A phenylalanine near the C-terminus of the target, a DnaC-like helicase loader, offers a broad aromatic ring for a partner to enclose. The starting design, a helical minibinder of 72 residues, gathers its side chains around that ring. All structures and changes in binding described here come from computation, not measurement.

Target sequence: MNRDQIIRLLQVVQAYDNRTIDGITINAWATAAQIARWRPDAAEAAVHAHYATSTAWLMPGHVTERIRLASRQPAPADEVLALEKKPASPERRAELMAQIRKFADRKAMP

Starting binder: SHPMSIKEFFKMNLKILLKLSKIFKKSKIKQAYIKEAIDLLKIIYEDEEVSDDDKYELISVLISLTIIDLFN

A model of the two together, with the target as the first chain:
């Protein structure tokens, strides 16, 4: 997230808990967002979800946890049916990557 | 904005390899190497066991290594 996106996120937080938004807070939340790789839409949804069900003072860790929980929740039944195709194979990906590496090594022949 | 579809990404990279084949027209070794790169590009694109996200990464690695090797 860029600085403007962090300021907008903190304005959503301020609408719930009336916290002060200053340069130190912006920098701290920008750093947390970078470490946890927040997407702007997911972070905003996490703020709303937090204050819909909790009175706890929102910390960046709550945002990160809610983003992770949202990504692991089962899809609705109709979305599950749309995803009936075979799951991606990490073993097949590794095999294809090994083929690419072997191909690249062969160019060194002459 | 929206990422290029896997089909469009495949077609673009195939076009790149075909242009490189014309550039290296006089080198049998580089021609054979580019042909192997094209064959592997098709294998990756047609694979049914990896996700489109994995295909983007695998194709990107293949094309980057092919270009680096051809110009060294």
């Amino acid at each position: 997230m860029n600085r403007d996106q962090i300021i907008r996120l903190l304005q959503v937080v301020q609408a719930y808990d009336n916290r002060t938004i200053d340069g130190i807070t912006i920098n701290a939340w920008a750093t947390a967002a970078q470490i946890a790789r927040w997407r702007p839409d997911a972070a905003e949804a996490a703020v709303h979800a937090h204050y819909a069900t909790s009175t706890a003072w929102l910390m960046p860790g709550h945002v990160t946890e809610r983003i992770r929980l949202a990504s692991r929740q089962p899809a609705p039944a109709d979305e599950v049916l749309a995803l009936e195709k075979k799951p991606a194979s990490p073993e097949r990906r590794a095999e294809l990557m090994a083929q690419i590496r072997k191909f690249a090594d062969r160019k060194a022949m002459p | 904005s929206h990422p290029m579809s896997i089909k469009e990404f495949f077609k673009m990279n195939l076009k790149i390899l075909l242009k490189l084949s014309k550039i290296f027209k006089k080198s049998k070794i580089k021609q054979a190497y580019i042909k192997e790169a094209i064959d592997l590009l098709k294998i990756i694109y047609e694979d049914e066991e990896v996700s489109d996200d994995d295909k983007y990464e695998l194709i990107s690695v293949l094309i980057s290594l092919t270009i680096i090797d051809l110009f060294n």

The ring is target Phe103, surrounded by the binder's Tyr33, Glu36, Ala37, Leu40 and Leu62. Nearby, nonpolar binder residues cover target Leu96, Met97 and Ile100, while acidic ones pair with target Arg92, Arg93 and Arg106. Each variant is compared with the parent sequence, the best design so far. Residues belong to the binder unless assigned to the target.

## Variant 1: positions 3 and 12

Serine in place of Pro3, with phenylalanine in place of Met12, renders the binder neither more nor less potent in predicted binding. Neither position, in the N-terminal loop and first helix respectively, keeps contact with the target before or after.

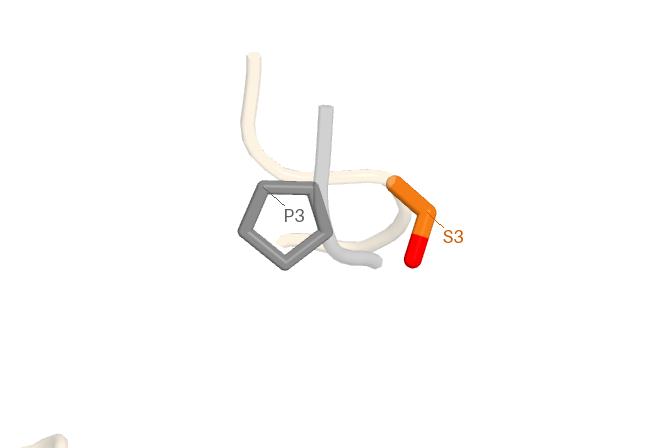
Serine in place of Pro3, with the old side chain gray and the new orange; target residues, blue elsewhere, are too distant to appear. The close-ups each come from a single predicted structure, whose polar contacts are dashed; the discussion ignores those that don't recur across predictions.

## Variant 2: positions 9 and 60

Tyrosine in place of Phe9 and histidine in place of Ser60 yield a binder expected to grip about as firmly as the parent sequence. The binder shifts, but these first- and third-helix positions remain unengaged.

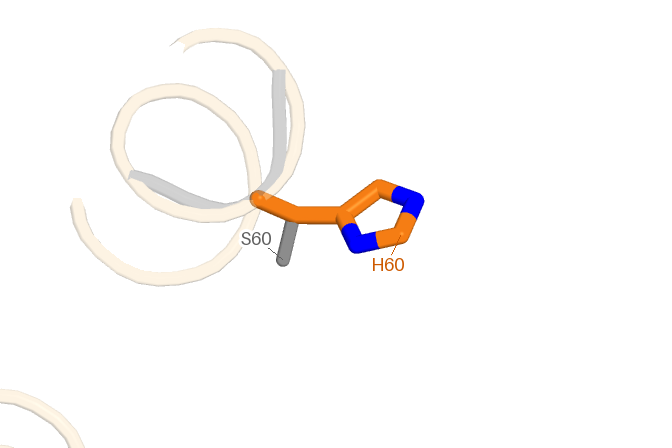
Histidine in place of Ser60, with the old binder overlaid on the new pose and no target residue nearby.

## Variant 3: positions 49 and 69

The model suggests that lysine in place of Glu49, with asparagine in place of Asp69, raises affinity. Loop residue 49 keeps its backbone hydrogen bond to target Ser89. In the third helix, Asp69 only grazes target Ala104, whereas Asn69 hydrogen-bonds to its backbone and rests against target Lys107. An amide can donate a bond that a carboxylate cannot, which may explain the gain, though the binder also shifts. Both changes are kept.

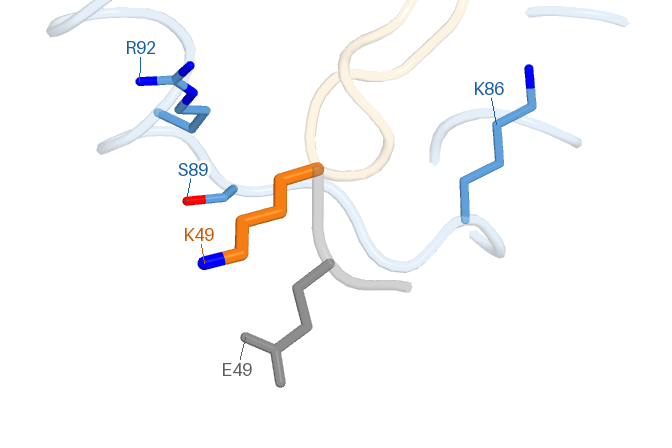
Lysine in place of Glu49, beside target Lys86, Ser89 and Arg92.

## Variant 4: positions 33 and 69

Phenylalanine in place of Tyr33, with aspartate in place of Asn69, renders the binder less potent in predicted binding. Second-helix Tyr33 and Asn69 bond to the backbone of target Phe103 and Ala104 respectively. Both donors disappear, but no reliable complex emerges to show the consequences.

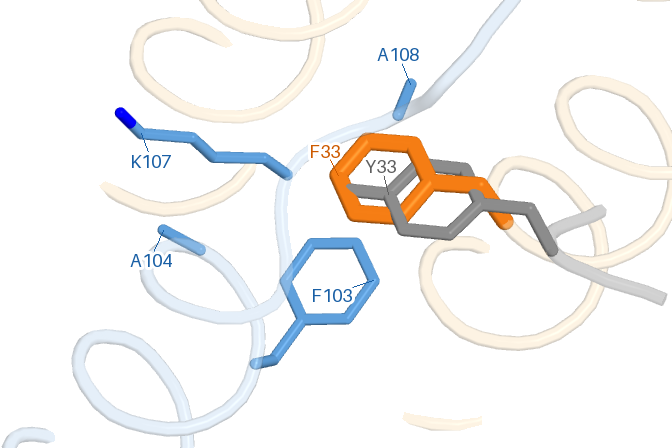
Phenylalanine in place of Tyr33, near target Phe103, Ala104 and Lys107.

## Variant 5: positions 33 and 60

Phenylalanine in place of Tyr33 and proline in place of Ser60 yield a binder predicted to grip less firmly. The tyrosine's hydroxyl is gone, while Ser60 has no lasting contact to lose. The variant's placement is uncertain, leaving the cause open.

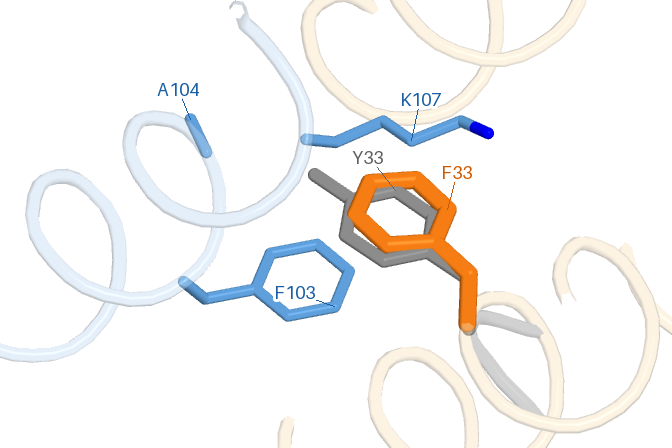
Phenylalanine in place of Tyr33, overlaid on the earlier pose near target Phe103 and Lys107.

## Variant 6: positions 1 and 60

Aspartate in place of Ser1, with tyrosine in place of Ser60, leaves modelled affinity about where it was. Although the binder moves, neither position settles against the target.

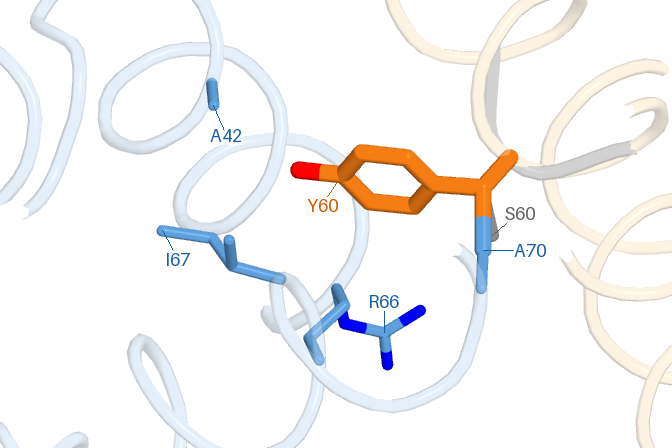
Tyrosine in place of Ser60, near target Arg66 and Ile67, with the old binder overlaid on the new pose.

## Variant 7: positions 3 and 71

Serine in place of Pro3, with arginine in place of Phe71, renders the binder more potent in predicted binding. Unlike the unengaged proline, Ser3 hydrogen-bonds to target Glu65 and touches target Arg68. At the third helix's end, position 71 trades packing against target Ile24 for a salt bridge to target Asp22 and a hydrogen bond to target Thr25. Since Ser3 finds no partner in variant 1, its value probably depends on context. Both changes carry forward.

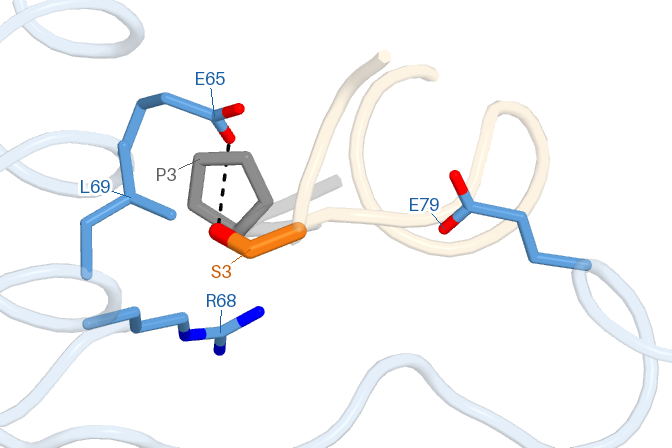
Serine in place of Pro3, near target Glu65 and Arg68, with the old binder overlaid on the new pose.

## Variant 8: positions 12 and 64

Phenylalanine in place of Met12 and lysine in place of Ser64 yield a binder expected to grip more firmly. Both old residues merely brush the target. Phe12 now lies against target Ala32, Ile35, Pro60 and Gly61, a nonpolar patch suited to a ring, while the long Lys64 chain reaches target Trp57 and Met59. Fuller packing at either site could be responsible, and both changes stay.

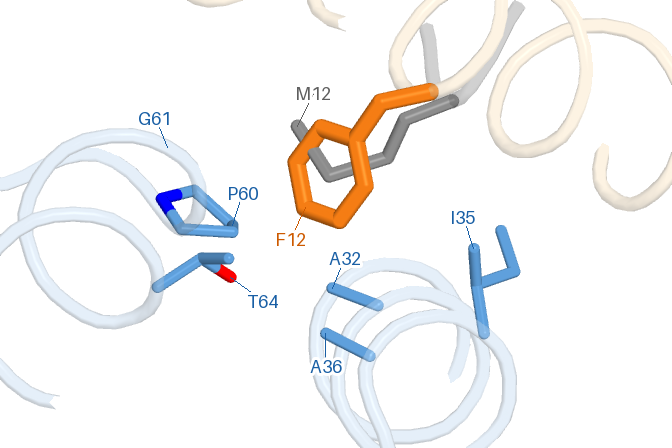
Phenylalanine in place of Met12, among target Ala32, Ile35, Pro60 and Gly61.

## Variant 9: positions 33 and 69

The model suggests that phenylalanine in place of Tyr33, with aspartate in place of Asn69, lowers affinity. Both positions still touch the target, but their hydrogen bonds to its backbone at Phe103 and Ala104 vanish, a plausible source of the loss.

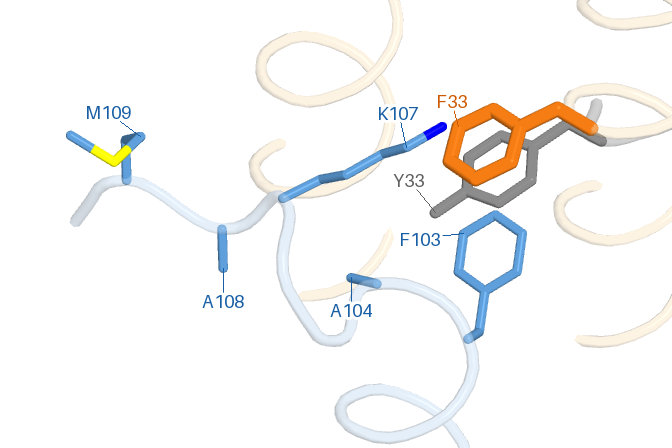
Phenylalanine in place of Tyr33, beside target Phe103, Ala104 and Lys107.

## Variant 10: positions 33 and 49

Phenylalanine in place of Tyr33, with glutamate in place of Lys49, makes predicted binding neither stronger nor weaker. Phe33 retains the packing against target Phe103 and Lys107, and residue 49 its backbone bond. Positions 33 and 69 again lose their hydrogen bonds, so those bonds alone seem insufficient to explain variant 9.

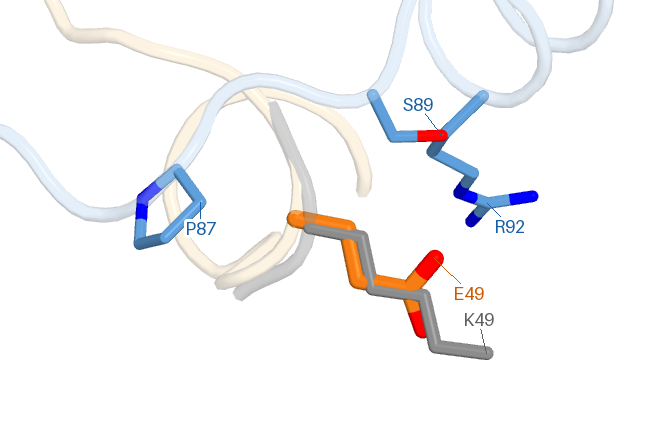
Glutamate in place of Lys49, beside target Pro87, Ser89 and Arg92.

## Variant 11: positions 33 and 60

Phenylalanine in place of Tyr33 and proline in place of Ser60 yield a binder predicted to grip more firmly. Phe33 preserves the aromatic packing, and where Ser60 skims target Met59, Pro60 nestles against it and target His62. The same pair fares worse in variant 5; intervening changes may have brought position 60 within useful reach. Both join the parent sequence.

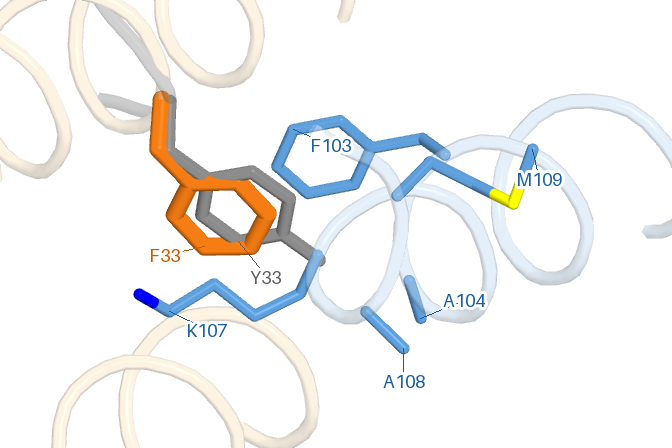
Phenylalanine in place of Tyr33, with target Phe103 and Lys107.

## Variant 12: positions 52 and 69

Glutamate in place of Asp52, with aspartate in place of Asn69, leaves modelled affinity far lower. Third-helix residue 52 has no stable partner either way, while residue 69 stays against target Ala104 but loses target Lys107. Alongside variants 4 and 9, this suggests that negative charge is poorly tolerated here, perhaps because of nearby backbone carbonyls.

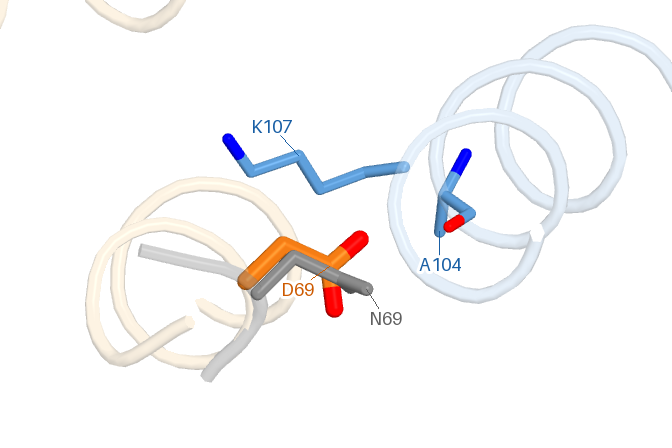
Aspartate in place of Asn69, beside target Ala104 and Lys107.

## Variant 13: positions 29 and 49

Arginine in place of Ile29, with glutamate in place of Lys49, renders the binder more potent in predicted binding. Second-helix residue 29 still only grazes target Lys107, and residue 49 holds target Ser89 and Arg92 as before. Elsewhere Leu20 meets target Ala28, but the changed residues' contacts do not explain the gain. Both changes are retained.

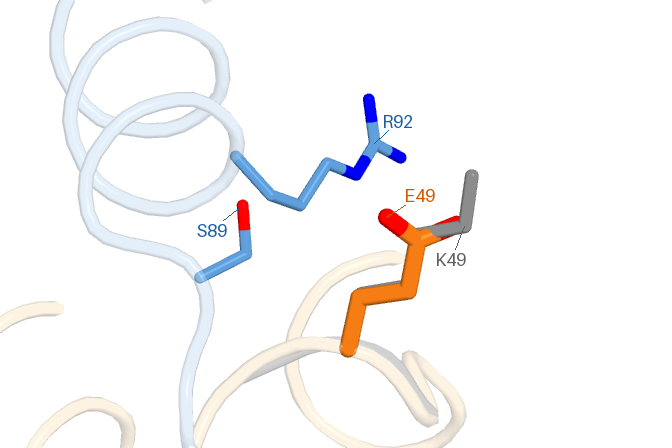
Glutamate in place of Lys49, with target Ser89 and Arg92.

## Variant 14: positions 37 and 52

Serine in place of Ala37 and asparagine in place of Asp52 yield a binder expected to grip less firmly. Second-helix residue 37 still meets target Phe103, now bringing a hydroxyl toward a nonpolar ring. Residue 52 loses its charge and a glancing contact with target Lys85. Either could be costly.

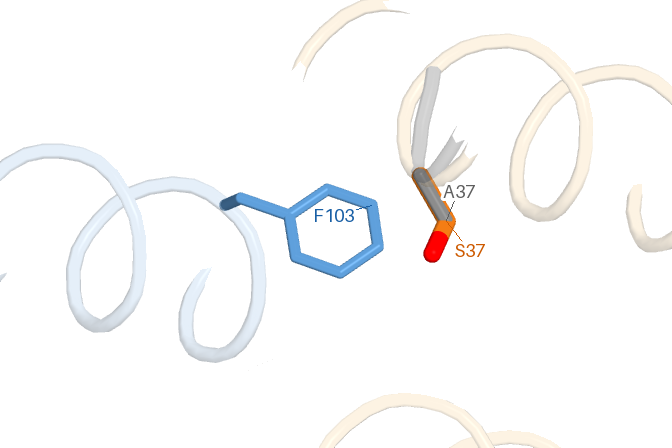
Serine in place of Ala37, beside target Phe103.

## Variant 15: positions 3 and 64

The model suggests that tyrosine in place of Ser3, with valine in place of Lys64, lowers affinity sharply. Tyrosine may crowd the loop's bonds to target Glu65, and valine may fall short of target Trp57 and Met59, but no dependable structure confirms either idea.

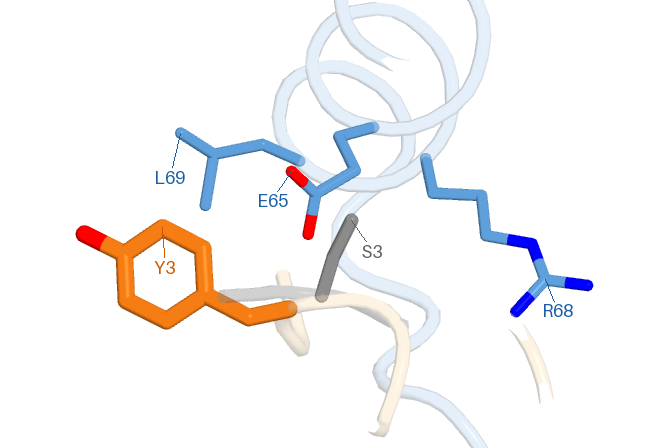
Tyrosine in place of Ser3, overlaid on the earlier pose near target Glu65, Arg68 and Leu69.

## Variant 16: positions 50 and 65

Isoleucine in place of Val50, with alanine in place of Leu65, renders the binder about equally potent in predicted binding. Loop residue 50 still covers target Arg92, Arg93 and Leu96. Third-helix residue 65 largely withdraws from target Ala104, apparently at little cost.

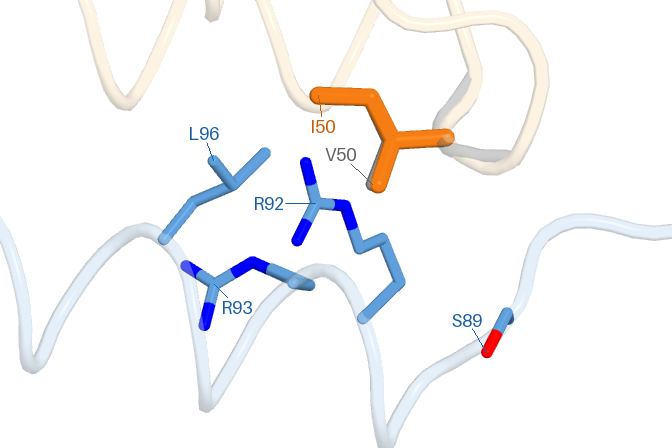
Isoleucine in place of Val50, near target Arg92, Arg93 and Leu96.

## Variant 17: positions 49 and 71

Lysine in place of Glu49 and alanine in place of Arg71 yield a binder predicted to grip about as firmly. Residue 49 keeps its backbone bond, while the salt bridge from residue 71 to target Asp22 disappears. That bridge may be dispensable, or offset by a new one between Glu48 and target Lys86.

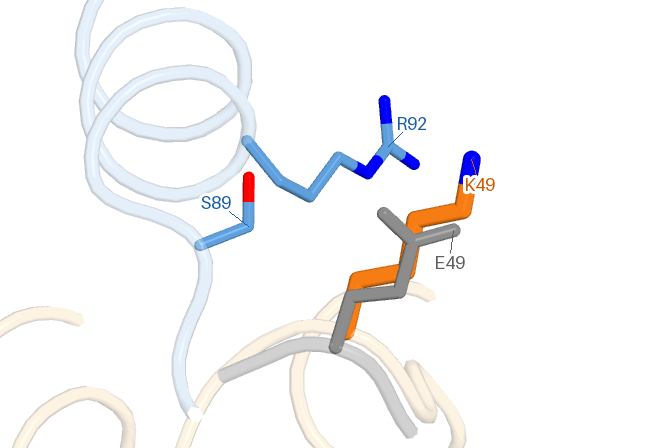
Lysine in place of Glu49, with target Ser89 and Arg92.

## Variant 18: positions 4 and 29

Glutamate in place of Met4, with tyrosine in place of Arg29, leaves computed affinity far lower. Loop residue Met4 lies against target Thr64, Glu65 and Arg68, whereas Arg29 scarcely engages. Lost packing or repulsion from target Glu65 is plausible, although the variant cannot be placed reliably.

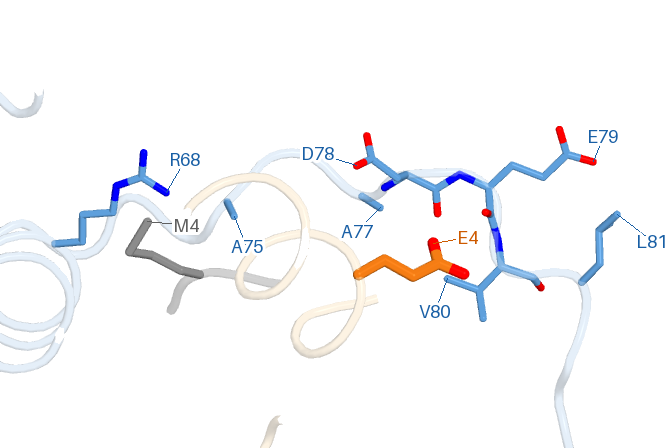
Glutamate in place of Met4, overlaid on the earlier pose near target Arg68, Asp78 and Glu79.

## Variant 19: positions 9 and 36

Lysine in place of Phe9, with tryptophan in place of Glu36, renders the binder far less potent in predicted binding. Phe9 covers target Gly61 and Glu65; second-helix Glu36 flanks target Phe103 and pairs with target Arg106. Losing either the ring or the salt bridge could matter, but the resulting complex is too uncertain to tell.

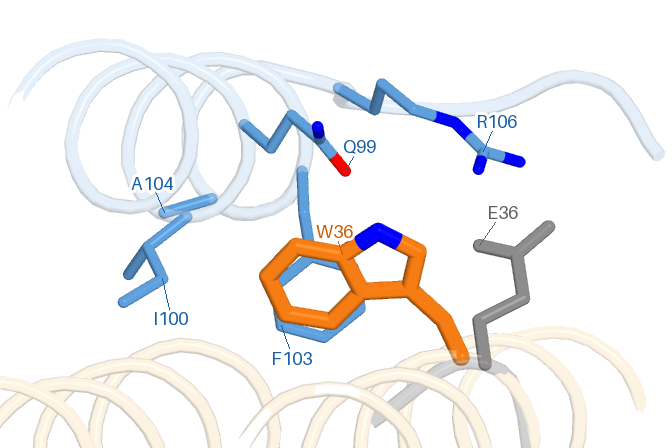
Tryptophan in place of Glu36, overlaid on the earlier pose near target Phe103 and Arg106.

## Recognition of this target

The best design overall is variant 13, which has a confidently modelled interface and is predicted to bind far better than the start.

Final binder: SHSMSIKEFFKFNLKILLKLSKIFKKSKRKQAFIKEAIDLLKIIYEDEEVSDDDKYELIPVLIKLTIINLRN

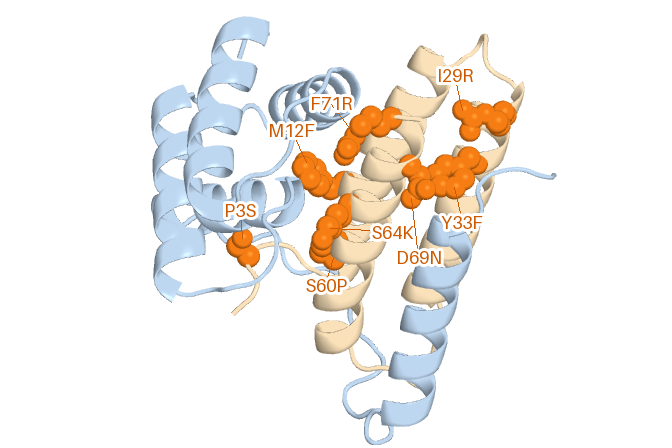
The final complex, with the target pale blue, the binder pale orange and side chains that differ from the start as orange spheres.

The predictions favor a binder that spans two target surfaces. On the helix bearing target Phe103, they favor an aromatic residue at 33, small nonpolar Ala37, and hydrophobic residues at 40, 44, 58 and 62, bordered by acids at 36, 47, 54 and 57 that meet the target's arginines. Neutral asparagine suits position 69. On the surface around target Trp57 to Glu65, they favor hydrogen-bonding Ser3, packing from Met4, Phe9, Phe12 and Pro60, and a long side chain at 64.

Because the changes come in pairs, individual preferences remain inferences. Positions 49, 50, 65 and 71 appear tolerant. The predictions argue most consistently against aspartate at 69, and more tentatively against bulk at 3, charge at 4 or 9, tryptophan at 36, polarity at 37 and a short side chain at 64.